# Nanobody design against Bryopsida dynein light chain

Target, dynein light chain from Bryopsida: MLDPSPSLLSRRAKLKEPSKAAEEQTLIGETDMPHLMQSHALRVASEALDSHNVTDCKEIACYIKKQFDKTYGAGWQCVTGVGFGSYITHSSGSFIHFCIGRLAVMLFKAAT

Starting nanobody, numbered sequentially rather than by an antibody scheme: EVQLVESGGGLVQAGGSLRLSCVASGITLSDHDLAWYRQPPGNERDWVATIGDEGKVYADSVKGRFTVSRDNAKNTLYLQMNSLEPEDTATYYCWDLDDDIWGQGTLVTVSS

In silico complex, binder last:
């Protein structure tokens, strides 16, 4: 590994990359997702923050929802914000709540 | 040039098995998240399975019957399909989530 490409290192580091959240940590709260999905959720949220201010909550939620619809099929819902309460019903294996700094992200597929 | 090429499709009787392959050129798949989708005749593409470093996730309709895997030495993604049903008839596509690149598809027809 003479010169690891920036994109290979960046994929793992992008979760920590956004300067808006450079001092903040990612904290996973409740989830029943498989680890692969959890990693996808964190990476997609990091990508959203690379292109938006942390206050662009609707745009961030839209980005995350659309990426999950594309990856895992339609029906995903996403909520982002600094503080909110929620109580929802979701399909098995399809819920995560996590924070990047002060931004909370809740991502789930509704029960059918 | 980056390409994904699917193969292994064909006609098979219900209850039978097939293994699909997706060979990549121009990129290394080993650290990418990869997926299989299928498009039944006259319908939209449906997600089938995803594989990444941290595991595998399957659509409910294929759990227990399909297995996704990869061979990093051959730069190839596989889908083992067992206990095939007529409803599995579709064109199957591989998808590199990291690069947003699709293959051209391989047709699977399951006759009763």

All structures and outcomes here are computed predictions, not experimental measurements.

## Trial 1

The binder changes are Asp33Thr, Gly52Tyr and Asp98Ser. In CDR1, Asp33 hydrogen-bonds and packs with target His40 and forms a salt bridge with Arg43. Gly52 grazes target Leu36, and Asp98 grazes Arg11 and Arg43.

Predicted binding is reduced relative to the parent, the best design so far. No reliable pose emerges. Lost Asp33 contacts or crowding by tyrosine could be responsible.

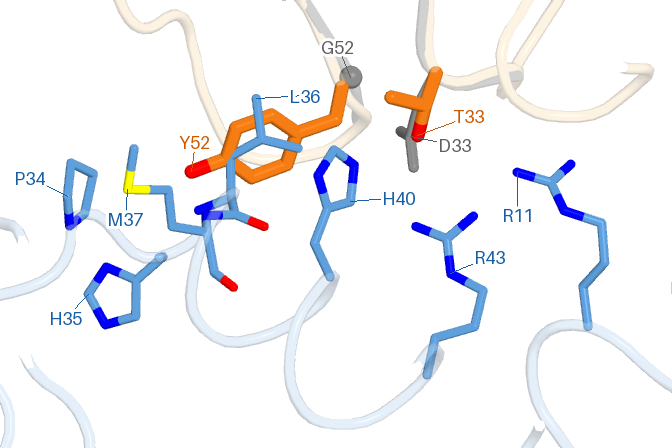
Gly52Tyr and Asp33Thr overlaid on the parent's pose near target Leu36, His40 and Arg43, with old side chains gray, new ones orange and target residues blue. These views use one predicted model apiece and draw its polar contacts as dashes; the text counts only contacts that most of the models share.

## Trial 2

This trial combines Asp31Thr, His32Arg and Thr50Gly. Only Thr50, in CDR2, has a steady contact, against target Leu36.

With these changes, the binder is expected to bind worse. Its placement is uncertain, but glycine plausibly leaves Leu36 uncovered.

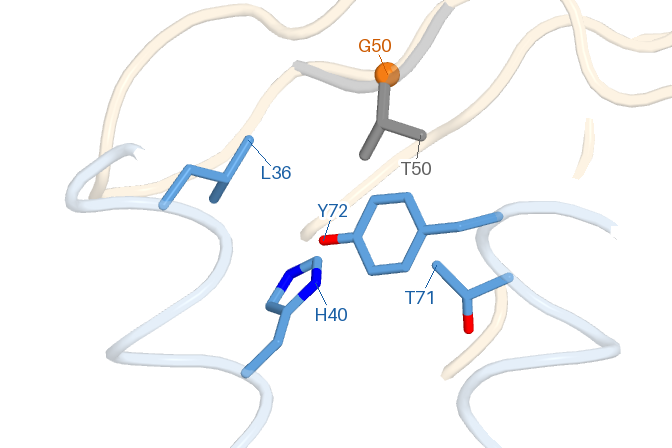
Thr50Gly overlaid on the parent's pose near target Leu36 and Tyr72.

## Trial 3

Asp33Glu, Gly52Ser and Asp100Lys alter the residue engaging target His40 and Arg43, the glycine beside Leu36, and a CDR3 salt bridge to Lys70.

With these in place, modelled binding is about the same as the parent's. The pose shifts. Glu33 keeps only the Arg43 bridge, Lys100 has no steady partner, and binder Trp95 and Leu97 leave target Thr71. New packing of Ser52 and Glu54 against target Leu36 may compensate.

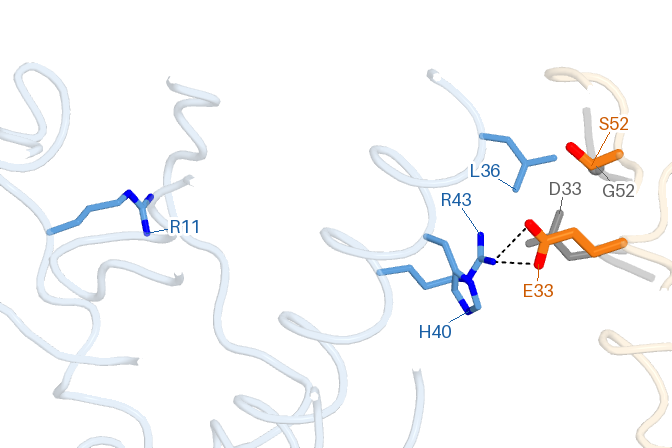
Asp33Glu and Gly52Ser near target Leu36, His40 and Arg43.

## Trial 4

Asp33Gln alone replaces the binder's partner for target His40 and Arg43.

The predicted outcome is a looser binder than the parent, with no dependable pose. Glutamine probably gives up the salt bridge without supplying anything useful in exchange.

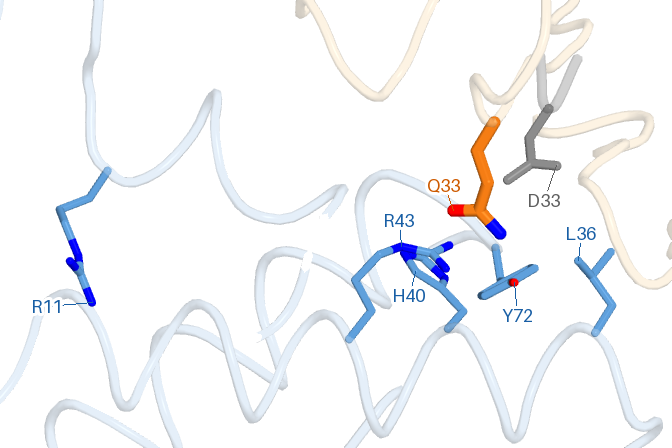
Asp33Gln near target His40 and Arg43.

## Trial 5

The changes are Glu54Asp, Val57Leu and Leu97Phe. Glu54 hydrogen-bonds to target Ser39, Val57 rests on Pro34 and Met37, and Leu97 lies against Thr71.

This variant looks like a worse binder in the predictions and lacks a settled pose. The shorter acid may not reach, or the larger hydrophobic groups may not fit.

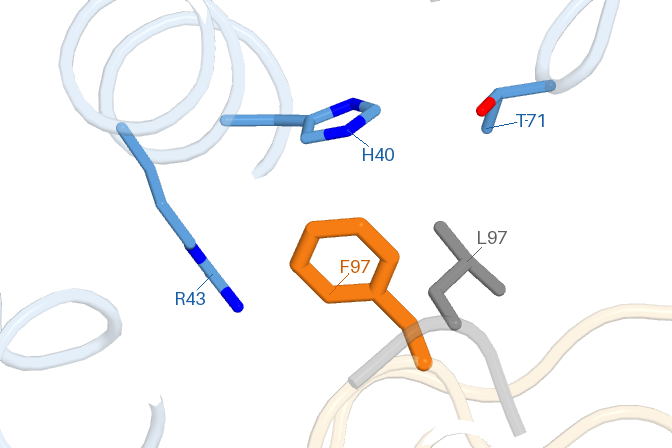
Leu97Phe near target His40, Arg43 and Thr71.

## Trial 6

Leu97Gly removes a CDR3 side chain that packs against target Thr71.

Computed binding is reduced, and no reliable pose is found. Glycine likely sacrifices nonpolar contact and makes the loop more flexible.

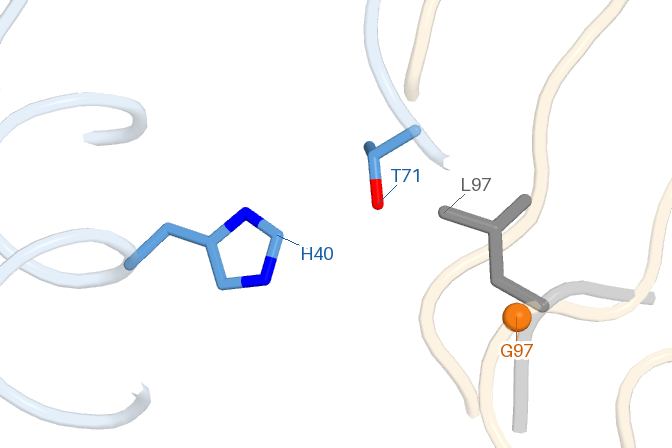
Leu97Gly near target His40 and Thr71.

## Trial 7

Leu29Ile changes a CDR1 residue with no steady target contact.

The variant is predicted to bind equally well. Ile29 also stays off the target, although the pose shifts and binder Glu54 gains packing on target Leu36. The parent is kept.

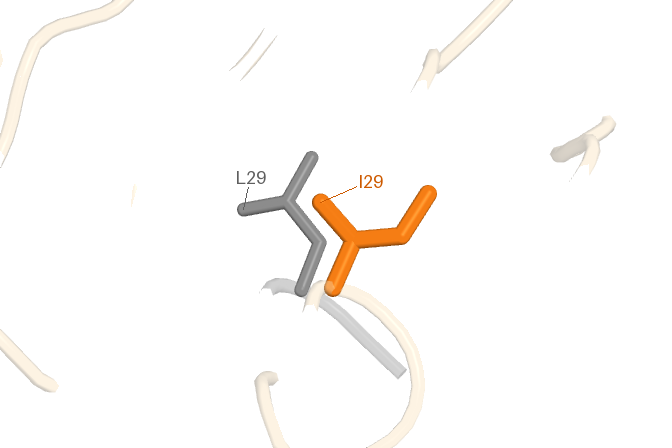
Leu29Ile, with the parent overlaid on the new pose and no target residue close enough to draw.

## Trial 8

Ser30Gly trims the next CDR1 residue, which also has no steady partner.

With glycine in place, expected binding is about the same as the parent's. Contacts are unchanged, suggesting that the serine hydroxyl is dispensable. The starting design remains the parent.

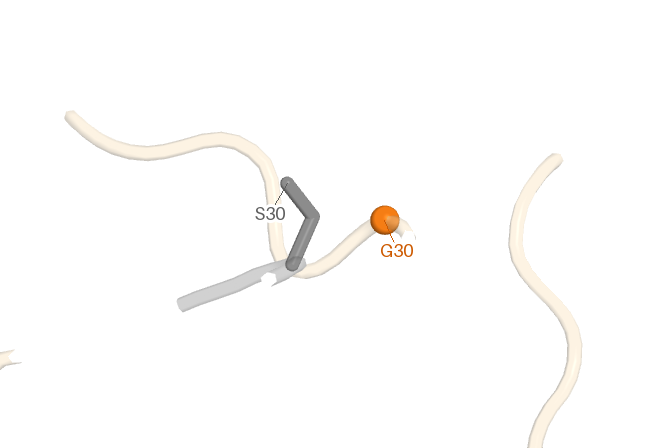
Ser30Gly, with no target residue close enough to draw.

## Trial 9

Asp33His, Thr50Val and Leu97Ile change the binder's contacts with target His40 and Arg43, Leu36, and Thr71, respectively.

The prediction is a tighter binder, and this becomes the parent. In a shifted pose, Val50 packs against both target Leu36 and Tyr72, while His33 only brushes Arg43 and Ile97 brushes Thr71. Binder Trp47 gains a hydrogen bond to the Tyr72 backbone, and Glu54 packs against target Leu36 and Ser39.

Valine has threonine's shape without the hydroxyl, which may suit this nonpolar patch, but no change is isolated.

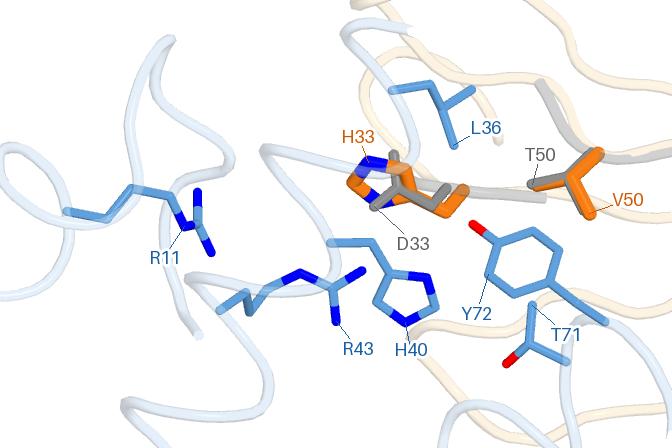
Thr50Val and Asp33His near target Leu36, His40, Arg43 and Tyr72.

## Trial 10

This trial makes Thr28Ile, Ser30Gly and Trp95Ser. The two CDR1 residues have no steady contacts, while Trp95 packs against target Lys70 and Thr71.

The variant looks like a better binder in the model and becomes the parent. None of the new residues contacts the target steadily, and binder Tyr37 loses its hydrogen bond to the Lys70 backbone. The contacts do not explain the gain, though the tryptophan appears dispensable.

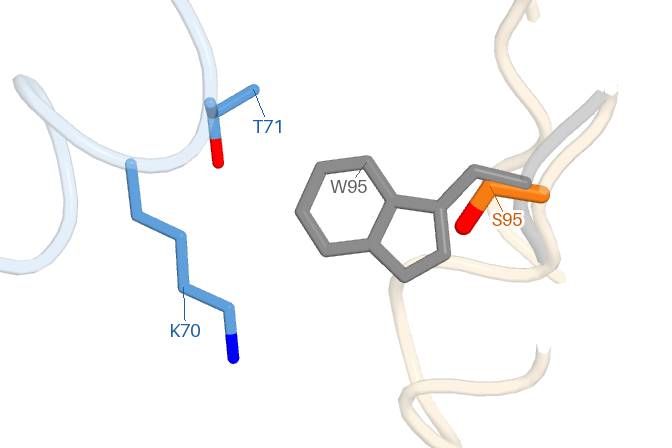
Trp95Ser near target Lys70 and Thr71.

## Trial 11

Asp100Tyr replaces the binder's salt-bridge partner for target Lys70.

Predicted binding is reduced. Tyr100 hydrogen-bonds to target Glu47 instead, and binder His33 gains packing on Leu36. These contacts apparently do not repay the lost charge pair, a loss that other changes may have offset in trial 3.

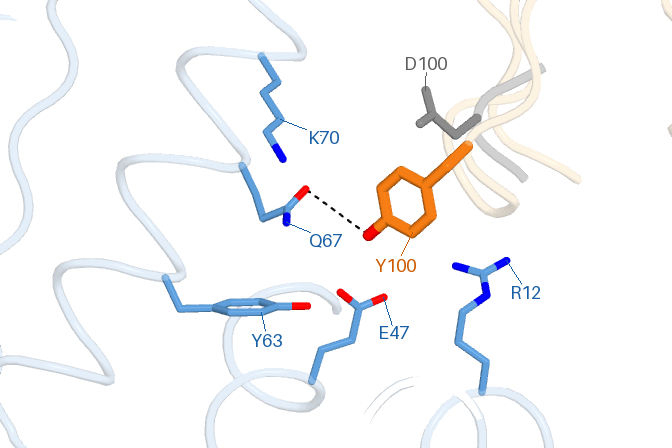
Asp100Tyr near target Glu47 and Lys70.

## Trial 12

The changes are Asp31Asn, Val57Tyr and Asp98Ile. In this parent, Asp31 grazes target Arg11, Val57 packs against Pro34, Leu36 and Met37, and Asp98 forms a salt bridge with Arg43.

With all three, the binder is expected to bind far worse. No credible pose remains. Tyrosine may overfill valine's site, and removing two acids may weaken attraction to the target's arginines.

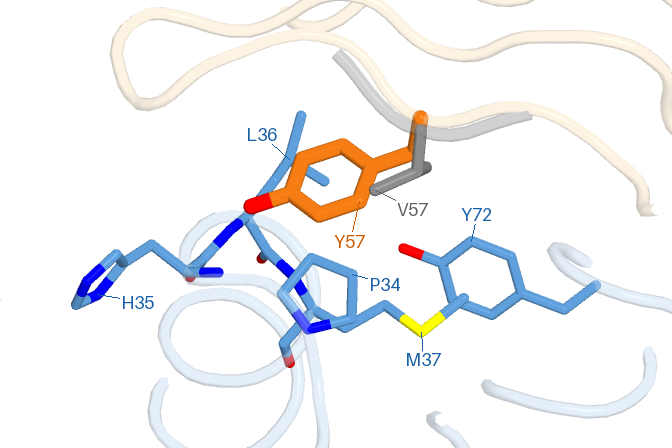
Val57Tyr overlaid on the parent's pose near target Pro34, Leu36 and Met37.

## Trial 13

Gly52Ser, Val57Glu and Asp98Asn alter the glycine beside target Leu36, the valine on the Pro34 patch, and the acid paired with Arg43.

With these in place, modelled binding is far weaker than the parent's, and the pose is unresolved. Ser52 was tolerated in trial 3, so likelier causes are a charge on the nonpolar patch and the lost salt bridge.

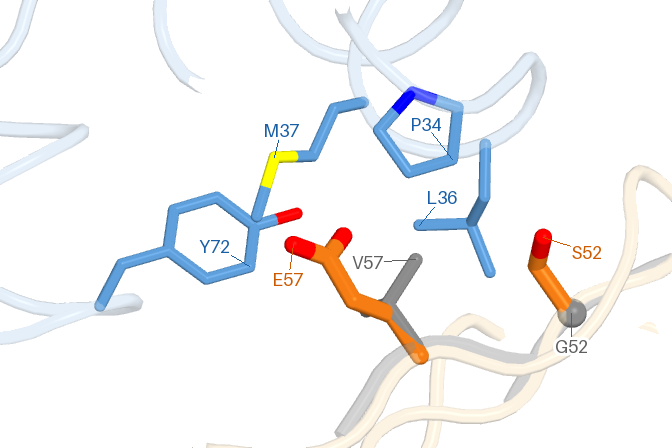
Val57Glu and Gly52Ser overlaid on the parent's pose near target Pro34, Leu36 and Met37.

## Trial 14

His33Asp and Val50Thr restore two starting residues, alongside Lys56Thr. His33 brushes target Arg43, Val50 packs against Leu36 and Tyr72, and Lys56 grazes Leu36.

The computed outcome is a looser binder. Asp33 regains its salt bridge, and Glu54 trades packing on target Ser39 for a hydrogen bond. Thr56 has no steady contact, and target Tyr72 loses both the packing from binder position 50 and the hydrogen bond from Trp47. The restored polar contacts seemingly cannot cover these losses.

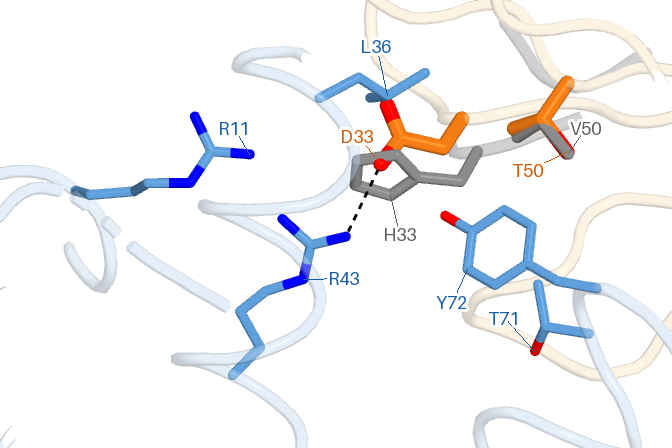
Val50Thr and His33Asp near target Leu36, Arg43 and Tyr72.

## Trial 15

Leu29Ile is tried on the current parent, where Leu29 still has no steady target contact.

The variant looks like a better binder in the predictions and is carried forward. Ile29 stays off the target, and binder Val50 loses its packing on target Tyr72, so contacts do not explain the gain. The contrast with trial 7 may reflect a CDR1 loop altered by the neighboring Ile28 and Gly30.

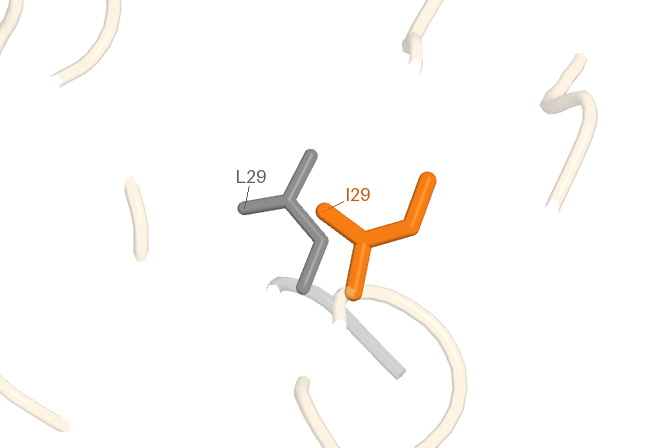
Leu29Ile, with no target residue close enough to draw.

## Trial 16

The changes are Ile51Val, Gly52Phe and Ile97Phe. Ile51 and Gly52 lightly touch target Leu36, and Ile97 brushes His40 and Thr71.

Predicted binding is greatly reduced. Val51 has no steady contact, Phe52 packs against target His40, and Phe97 packs against Thr71 while its backbone hydrogen-bonds to Lys70. The pose shifts: binder Val50 moves from target Leu36 to Thr71 and Tyr72, Glu54 loses packing on Ser39, and Val57 leaves Met37. The rings may lever CDR2 away from its helix.

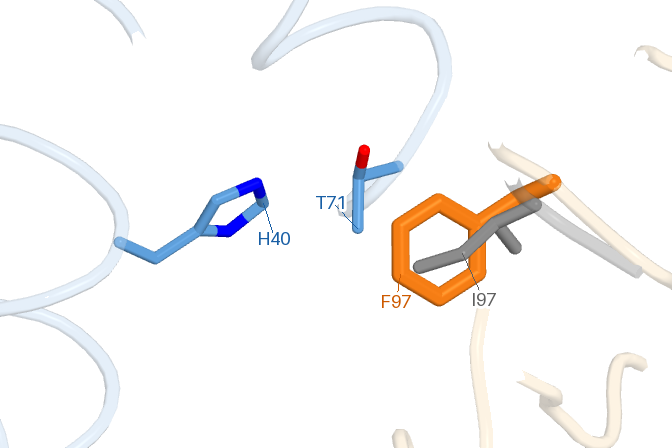
Ile97Phe near target His40 and Thr71, with the parent overlaid on the new pose.

## What the predictions favor

The best design comes from trial 15 and carries Thr28Ile, Leu29Ile, Ser30Gly, Asp33His, Thr50Val, Trp95Ser and Leu97Ile. It is predicted to bind far better than the start, with a confidently modelled interface.

Final sequence: EVQLVESGGGLVQAGGSLRLSCVASGIIIGDHHLAWYRQPPGNERDWVAVIGDEGKVYADSVKGRFTVSRDNAKNTLYLQMNSLEPEDTATYYCSDIDDDIWGQGTLVTVSS

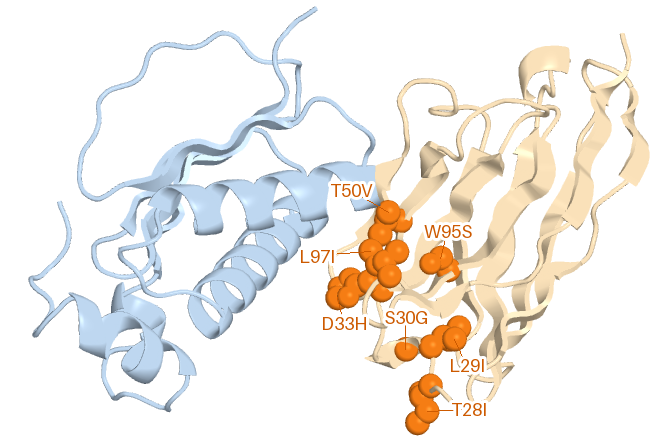
The final complex, with the target pale blue, the binder pale orange and side chains that differ from the start as orange spheres.

The predictions favor compact nonpolar side chains over target Pro34, Leu36 and Met37. Binder Val57 covers all three, and Val50 adds packing on Leu36. The framework aromatics Tyr37 and Trp47 pack against target Thr71 and Tyr72 and hydrogen-bond to their backbone. Binder position 97 appears to suit a branched aliphatic residue.

The target's basic residues favor polar partners. Binder Asp100 pairs with Lys70. Glu54 pairs with Arg43 while lying along His35, Leu36 and Ser39. His33 hydrogen-bonds and packs with Arg43, so position 33 need not be acidic.

Gln33, Gly97 and Tyr100 are each disfavored as single binder changes. Aromatics at 52 or 97, glycine at 50, and replacements of Val57 or Asp98 also warrant caution, although they were tried only in combinations.